# Editing an antibody against ribosomal protein S8

The surface this antibody covers on ribosomal protein S8 from Lipomycetaceae combines hydrophobic helix side chains with nearby loops rich in charged residues. All structures and binding outcomes here come from computational prediction, not measurement.

Target: MSLGNLAYMCSHFQNASRVGLPMISFTYTKLHLGVLLGLYRNGLINSVTIGTKMGPNMQPAEIEAYDPEKVALRRLWVSLKYKDGNPVISKAAIVSRPSKRVTMKFEELKHIAGGRGIRKVAALQPGEILLLRTDKGVLECREAIAIRRGGEIICRFGL

Starting antibody Fv: VH: QVQLVQSGGGLVQPGGSLRVSCAASGFTFSSYNMDWVRQAPGKGFEWVGRSYSKRRSYTTEYAASVRGRFTISRHTSEDLLYLELNTVKTEDTAVYFCARLLDYEDDDYDIEDDGFIWGQGTMVTVSS VL: DIQMTQSPSSVSASVGDRVIITCRASQGIIFLVAWYQQKPGRAPRLLIYDAILLQSGVPSRFSGRGSGTEFTLTINSLQPEDFATYYCQQGFELPPTFGGGTKVEIK

Computed backbone of the complex, before any changes:
Amino acid sequence: MSLGNLAYMCSHFQNASRVGLPMISFTYTKLHLGVLLGLYRNGLINSVTIGTKMGPNMQPAEIEAYDPEKVALRRLWVSLKYKDGNPVISKAAIVSRPSKRVTMKFEELKHIAGGRGIRKVAALQPGEILLLRTDKGVLECREAIAIRRGGEIICRFGL
Amino acid sequence: QVQLVQSGGGLVQPGGSLRVSCAASGFTFSSYNMDWVRQAPGKGFEWVGRSYSKRRSYTTEYAASVRGRFTISRHTSEDLLYLELNTVKTEDTAVYFCARLLDYEDDDYDIEDDGFIWGQGTMVTVSS
Amino acid sequence: DIQMTQSPSSVSASVGDRVIITCRASQGIIFLVAWYQQKPGRAPRLLIYDAILLQSGVPSRFSGRGSGTEFTLTINSLQPEDFATYYCQQGFELPPTFGGGTKVEIK
Repeated sequence: MSLGNLAYMCSHFQNASRVGLPMISFTYTKLHLGVLLGLYRNGLINSVTIGTKMGPNMQPAEIEAYDPEKVALRRLWVSLKYKDGNPVISKAAIVSRPSKRVTMKFEELKHIAGGRGIRKVAALQPGEILLLRTDKGVLECREAIAIRRGGEIICRFGL
Repeated sequence: QVQLVQSGGGLVQPGGSLRVSCAASGFTFSSYNMDWVRQAPGKGFEWVGRSYSKRRSYTTEYAASVRGRFTISRHTSEDLLYLELNTVKTEDTAVYFCARLLDYEDDDYDIEDDGFIWGQGTMVTVSS
Repeated sequence: DIQMTQSPSSVSASVGDRVIITCRASQGIIFLVAWYQQKPGRAPRLLIYDAILLQSGVPSRFSGRGSGTEFTLTINSLQPEDFATYYCQQGFELPPTFGGGTKVEIK
């Protein structure tokens, strides 16, 4: 599974945000894309695009040479968000590890969103989101609650 | 190169039977759900049914309009998807497409999700 | 079943115009929408998936927006080759359902 790669993603976010980078990239995986789309939908990043190692926008020659079967050529490009000079994402951490997976039903997620920690997963603080791997893709905790879905808690983002 | 190449189709009388085929190449066929979608002349699209991937033991689902009359199956060693149309009606007249649709039902994070693709379409005409 | 209500049903526009096509879902589907272009006698071509992601090989004048129940496809500078019918499709649950289509005619 790709859970180990999420630890790198979290570290990369924190490091890039600390130095104030405008844009960063990640290796393309379905899980990485799901996490980034979750961040985008919840206002924690400015944009997500699929590009190449050359950048977020494919040049005309790259479009003609692009082979969709070669997933390794893809990179996920992210425009980082800052407010009043401070990063919107200051902390990023995995929750589930390959050796210890954390799964919750939507009823349990309600407690997390409502200010109550469960099974060593802390309640959400203002400005935080919790991302889950679900049968409907990667969803934020409140999104999963709204459609009555549970899932595996993969990572947490916030200040 | 990811491709879906269709064959079969043609004219069939009401109550008759016909099989349309879809040959997959350039991807691991067993890892993906496969769908049939139809488009009546001058109309929009109607989903016909799904063959789930090997992870779901190739189980199938059907639209209510065709359940009990149509059968979806795979020839897994040849990477072929079939749609058998039985007891056909004039309202089954359409272009039939096989496809890898945008699929969030039982999402499988172990496969890379790219190359949503449609076959070229196969016309099935049901008339007396 | 989730209904996808697409509007307008047709539009006539000039080369260079901005065209906006809207799709509304009968219930929340988060971001699970695809947009297709279909020319007469041809299979649909995927343009946008996951509401906002541009499929490879699709010109950047196409863009997608939306979440929840309302989604849009925008063509920012209409070109002659964009004459086609456009469809949205939800991938949230079975059966996958499609919008009724929007026919774009170039004046």

H: and L: mark the binder's heavy and light chains, each numbered sequentially; unprefixed residues belong to the target. Initially, CDR-H3 forms salt bridges with Lys30 and Arg74, while light-chain loops cover Leu37, Tyr40, Arg41 and Ile147. Each mutant is made from, and compared with, the best design so far, called the working design.

## Mutant 1: H:Asp106Tyr + H:Tyr109Asp

Is the predicted effect on affinity positive, negative or null?

Result: Negative, most likely. In CDR-H3, H:Tyr109 lies against Arg133 and Gly137 and hydrogen-bonds to the backbone of Thr134, Gly137 and Val138. Aspartate trades this for a salt bridge with Arg133 and contact with Met1, apparently a poor exchange. H:Glu112 also loses its backbone bond to Lys30, while position H:106 makes no lasting contact either way.

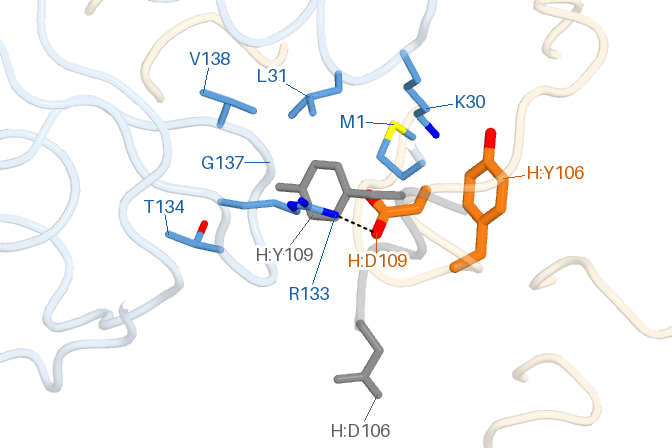
H:Tyr109Asp and H:Asp106Tyr with Lys30, Arg133 and Gly137; old side chains are gray, new ones orange and target residues blue. Dashes in these pictures mark polar contacts in a single prediction; a bond that most other predictions lack is treated as absent in the text.

## Mutant 2: H:Ser57Asn + H:Asp110Asn + L:Ile30Phe

Should we expect this mutant to keep, gain or lose binding?

Result: It is likely to lose a great deal. No reliable complex emerges. L:Ile30 in CDR-L1 had rested on Arg41, Leu139 and Ile147, and neither heavy-chain residue had a stable contact. The contacts cannot identify the cause.

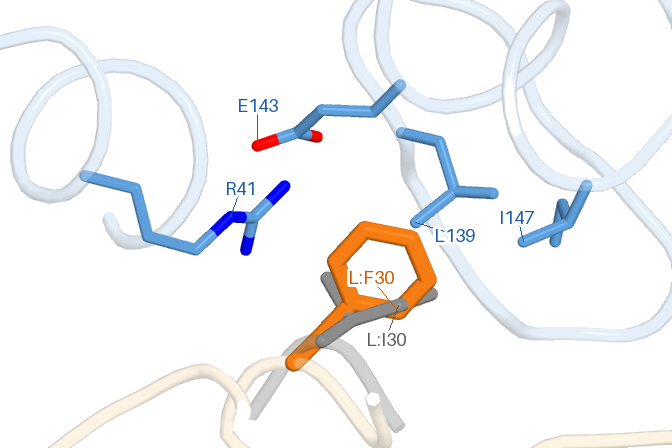
L:Ile30Phe with Arg41, Leu139, Glu143 and Ile147.

## Mutant 3: H:Asp110Asn + L:Ile30Phe + L:Phe31Thr

Are these edits tolerated without loss of predicted affinity?

Result: Yes, and predicted affinity even improves. L:Phe30 keeps isoleucine's partners and adds Glu143. The smaller L:Thr31 touches Tyr40 as well as Arg41, while H:Asn110 stays unengaged. The antibody shifts, bringing L:Ile52 and L:Leu53 onto Val48 and letting the L:Gly66 backbone hydrogen-bond to Tyr40, although H:Tyr109 loses its hold on Thr134 and Gly137.

Compared with mutant 2, this suggests that a ring at L:30 benefits from a small neighbor, but the absence of H:Ser57Asn could also matter. This becomes the working design.

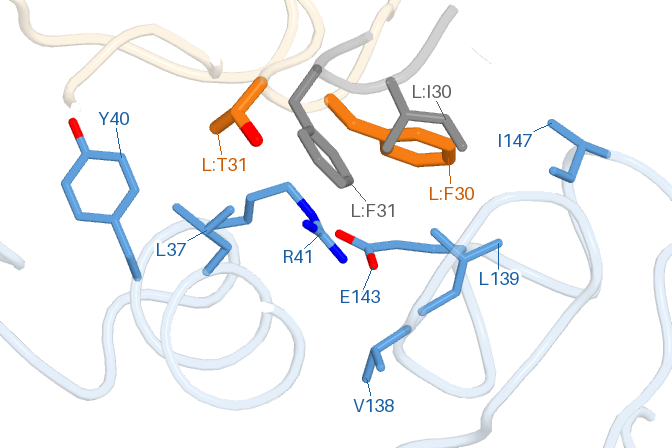
L:Ile30Phe and L:Phe31Thr with Tyr40, Arg41, Leu139 and Ile147.

## Mutant 4: H:Tyr104Ala + L:Phe30Arg + L:Ile52Thr

True or false: these edits weaken predicted binding.

Result: True, and greatly. The mutant has no dependable placement. Alanine removes the ring that met Lys136, arginine brings positive charge toward Arg41, and threonine puts a polar group where CDR-L2 covered Leu37, Tyr40 and Val48. Any of these could contribute.

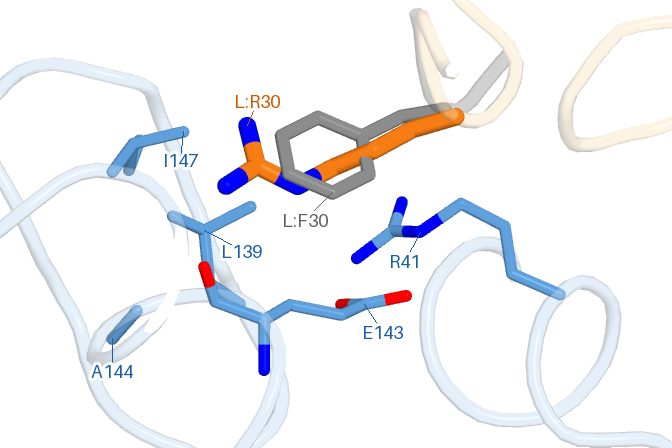
L:Phe30Arg, overlaid on the earlier design's pose, with Arg41, Leu139 and Ile147.

## Mutant 5: H:Asn110Tyr + L:Phe30Leu + L:Thr31Phe

How does this rate for predicted affinity: positive, negative or null?

Result: Strongly negative, most likely. The binding position becomes uncertain. H:Asn110 had no regular partner, whereas the CDR-L1 edits shrink the side chain on Leu139 and Ile147 and enlarge the one beside Tyr40 and Arg41, plausibly spoiling the fit.

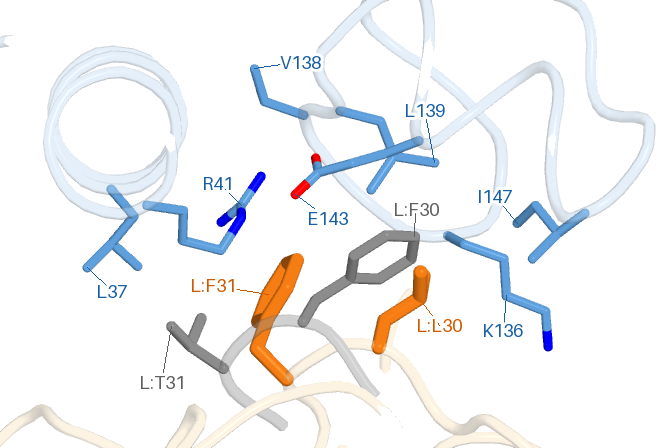
L:Phe30Leu and L:Thr31Phe with Arg41, Leu139 and Ile147.

## Mutant 6: H:Asp106Ser + L:Thr31Pro + L:Ile52Val

Is binding expected to hold, rise or fall?

Result: It is expected to fall sharply, with no convincing complex. Serine cannot keep the salt bridge that H:Asp106 makes with Lys30 in the working design. Proline constrains the loop beside Tyr40, and valine has less reach toward Leu37 and Val48. Their effects cannot be separated.

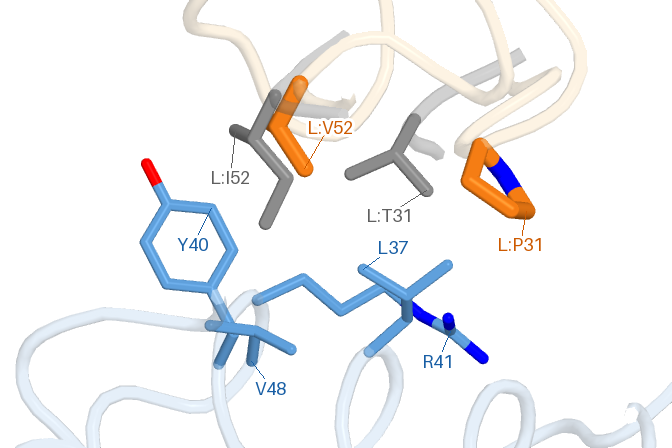
L:Thr31Pro and L:Ile52Val with Leu37, Tyr40, Arg41 and Val48.

## Mutant 7: H:Asp107Glu + L:Phe30Tyr + L:Ile52Arg

Does predicted affinity survive these edits?

Result: No, much of it is lost, and the antibody finds no trustworthy position. H:Asp107 only grazed Lys30. The light-chain edits add a hydroxyl near Leu139 and Ile147 and a long, charged side chain at Leu37 and Val48, both possible mismatches with hydrophobic surface.

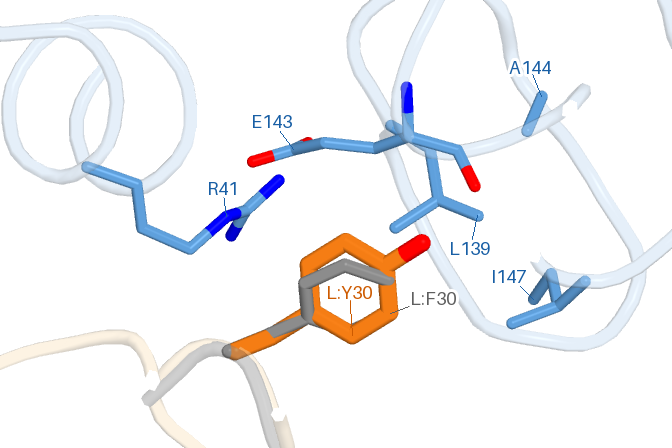
L:Phe30Tyr, overlaid on the earlier design's pose, with Leu139, Glu143 and Ile147.

## Mutant 8: L:Leu32Arg + L:Asp50Trp

True or false: this pair makes a weaker predicted binder.

Result: False, it is predicted to be stronger. L:Leu32 had no lasting contact, but the longer arginine reaches from CDR-L1 to hydrogen-bond with the Lys136 backbone. L:Trp50 lies against Leu37, as aspartate did. The new bond may explain the gain, though neither edit is tested alone. Both enter the working design.

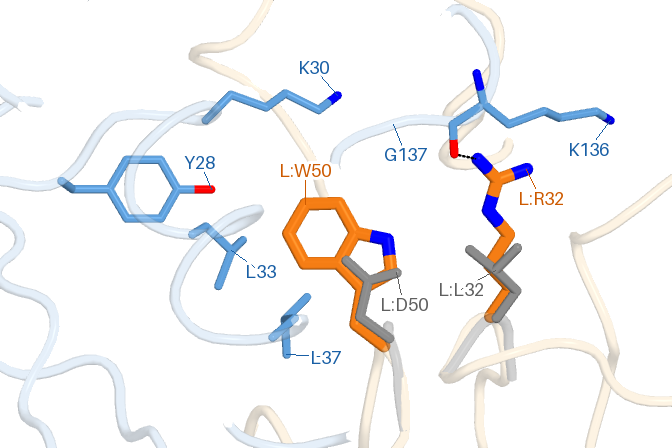
L:Asp50Trp and L:Leu32Arg with Leu37 and Lys136.

## Mutant 9: H:Glu105Asp + L:Phe30Leu + L:Thr31Phe

Would you rate the modelled change in affinity positive, negative or null?

Result: Very negative, most likely. H:Asp105 gains a salt bridge with Lys136, but L:Leu30 retains only Glu143. L:Phe31 still meets Tyr40 and Arg41, yet the antibody moves, breaking the contacts of L:Ile52 with Val48, L:Leu53 with Ile50 and L:Gly66 with Tyr40. Mutant 5 shares this CDR-L1 pair, making it the likely cause.

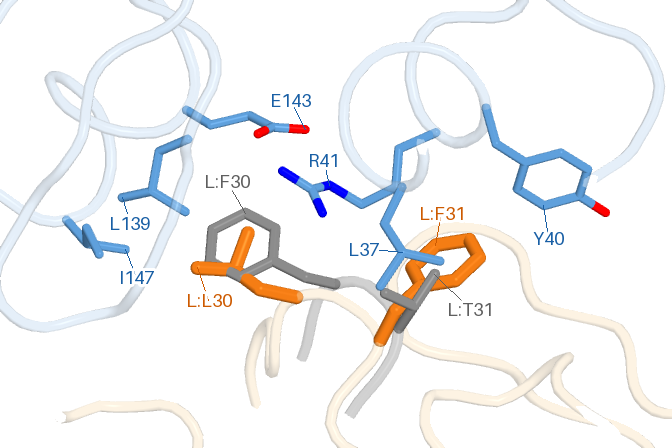
L:Phe30Leu and L:Thr31Phe with Tyr40, Arg41 and Glu143.

## Mutant 10: L:Phe30Ala + L:Tyr49Arg + L:Ser56Gln

Is this mutant likely to keep, gain or lose binding?

Result: It is likely to lose heavily. Framework L:Arg49 hydrogen-bonds to Tyr28 and L:Gln56 to Arg74, replacing glancing contacts, and the shifted antibody brings H:Ile111 onto Tyr28. However, L:Ala30 reaches only Arg41. The new bonds apparently cannot make up for losing Leu139, Glu143 and Ile147.

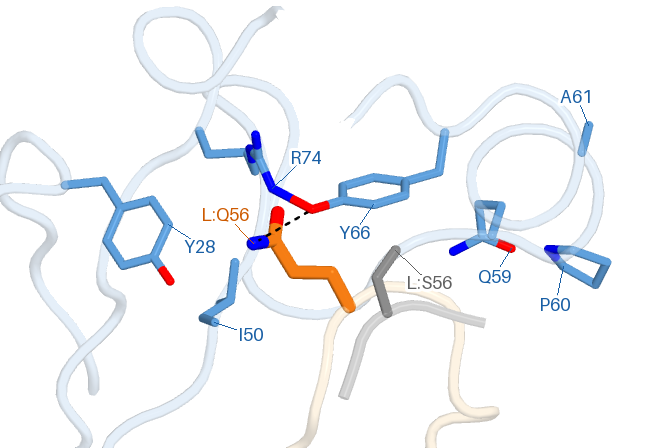
L:Ser56Gln with Gln59, Ala61 and Arg74.

## Mutant 11: H:Glu112Pro + L:Trp50Asp + L:Ser56Ile

Are these edits tolerated without a predicted loss?

Result: Yes, and affinity is even predicted to rise. In CDR-L2, L:Ser56 only brushed Gln59 and Ala61, whereas isoleucine settles against Met58 and Tyr66, suitable partners for a hydrophobic side chain. L:Asp50 still touches Leu37, though L:Leu53 leaves Ile50.

H:Pro112 gives up faint contacts with Tyr28 and Arg74 but may stiffen CDR-H3: H:Tyr109 regains Gly137, the H:Ile111 backbone bonds to Lys30, and H:Asp113 forms a salt bridge with Arg74. No single edit can be credited, and together they give the new working design.

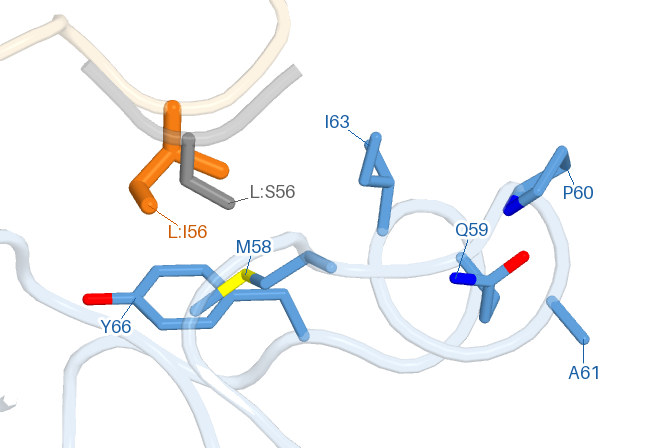
L:Ser56Ile with Met58, Gln59, Ala61 and Tyr66.

## Mutant 12: H:Asp108Ser + L:Arg32Ile + L:Asp50Phe

True or false: predicted binding weakens.

Result: False, it barely shifts. L:Ile32 loses the bond to the Lys136 backbone, but H:Tyr104 now makes one, perhaps compensating. L:Phe50 keeps Leu37, and H:Ser108 drops only a marginal contact with Asp135. The working design stays.

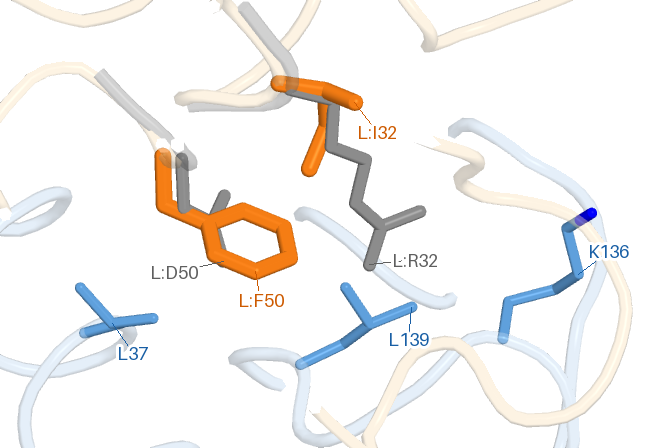
L:Asp50Phe and L:Arg32Ile with Leu37 and Lys136.

## Mutant 13: H:Asp107Asn + L:Phe30Leu

Is the expected effect on affinity positive, negative or null?

Result: Null, most likely. Asparagine removes a negative charge near Asp135, which may offset L:Leu30 losing Leu139 and Ile147 and H:Tyr109 losing Gly137. Leucine is tolerated here beside L:Thr31, casting more suspicion on L:Phe31 in mutants 5 and 9. Neither edit is kept.

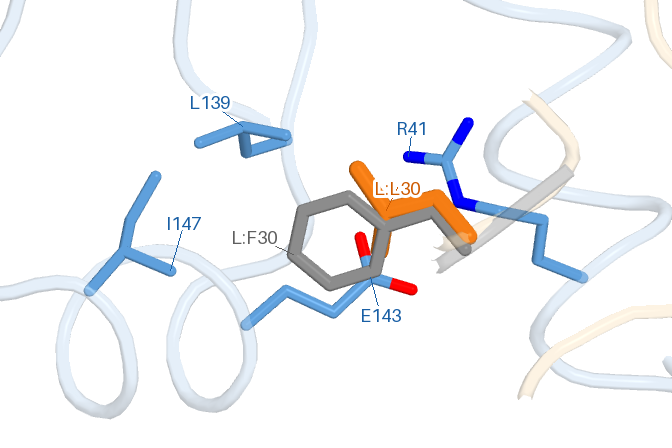
L:Phe30Leu with Arg41, Leu139, Glu143 and Ile147.

## Mutant 14: H:Asp106Glu + L:Asp50Thr

Should binding be kept, gained or lost, according to the prediction?

Result: It is likely to be kept at about the same level. H:Glu106, like aspartate, merely skims Asp135, and H:Ile111 loses its bond to Lys30. L:Thr50 contacts Leu37, as every side chain tried there does. The working design is unchanged.

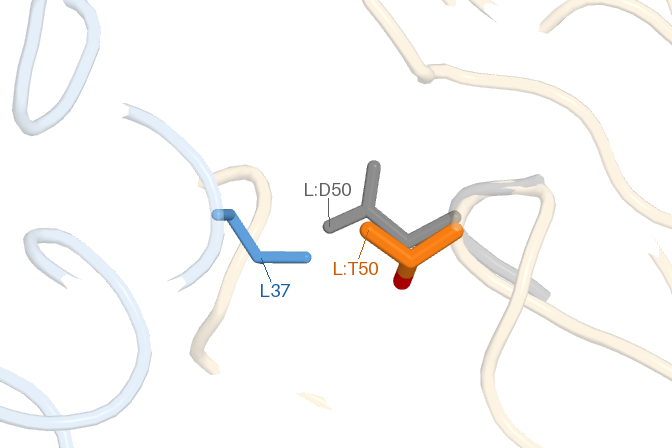
L:Asp50Thr with Leu37.

## Mutant 15: L:Phe30Tyr + L:Thr31Ser + L:Ile56Ser

Can predicted affinity withstand these edits?

Result: No, it drops steeply. L:Tyr30 hydrogen-bonds to the Glu143 backbone but leaves Arg41 and Leu139. L:Ser31 loses Tyr40, and L:Ser56 loses Met58 and Tyr66. As the antibody shifts, the bonds from H:Ile111 to Lys30 and L:Arg65 to Asn46 break. More polar side chains seem to cost too much packing.

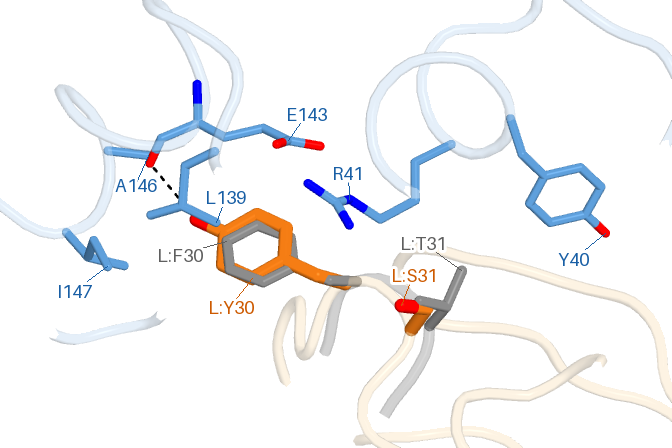
L:Phe30Tyr and L:Thr31Ser with Tyr40, Arg41, Leu139 and Glu143.

## The resulting design

Mutant 11 is the best overall, with a confidently modelled interface and far better predicted binding than the start. It carries H:Asp110Asn + H:Glu112Pro + L:Ile30Phe + L:Phe31Thr + L:Leu32Arg + L:Ser56Ile.

Final antibody Fv: VH: QVQLVQSGGGLVQPGGSLRVSCAASGFTFSSYNMDWVRQAPGKGFEWVGRSYSKRRSYTTEYAASVRGRFTISRHTSEDLLYLELNTVKTEDTAVYFCARLLDYEDDDYNIPDDGFIWGQGTMVTVSS VL: DIQMTQSPSSVSASVGDRVIITCRASQGIFTRVAWYQQKPGRAPRLLIYDAILLQIGVPSRFSGRGSGTEFTLTINSLQPEDFATYYCQQGFELPPTFGGGTKVEIK

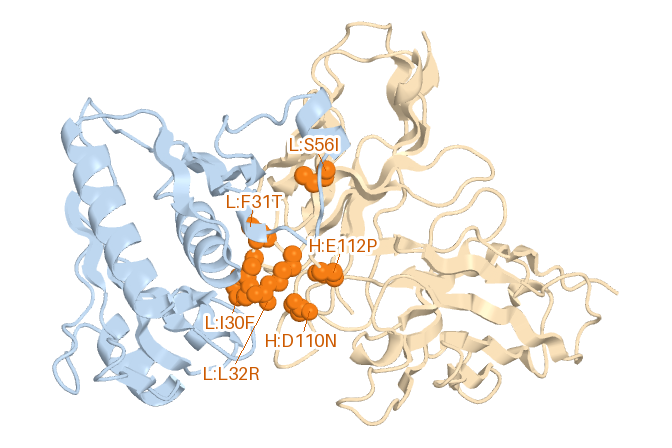
The final complex, with the target pale blue, the binder pale orange and side chains that differ from the start as orange spheres.

## What this target wants

The predictions favor close light-chain packing: phenylalanine at L:30 over Arg41, Leu139, Glu143 and Ile147, compact threonine at L:31 beside Tyr40, isoleucine at L:52 on Leu37 and Val48, and a hydrophobic L:56 against Met58 and Tyr66. Around these, they favor H:Tyr109 on the Gly137 loop, an acidic H:113 facing Arg74, and a hydrogen bond to the Lys136 backbone, which L:Arg32 can supply. Position L:50 accepts varied chemistry.

Although the evidence comes from combined edits, the predictions discourage replacing L:Thr31 or L:Ile52, putting alanine, arginine or tyrosine at L:30, and trading away packing for an extra hydrogen bond or salt bridge.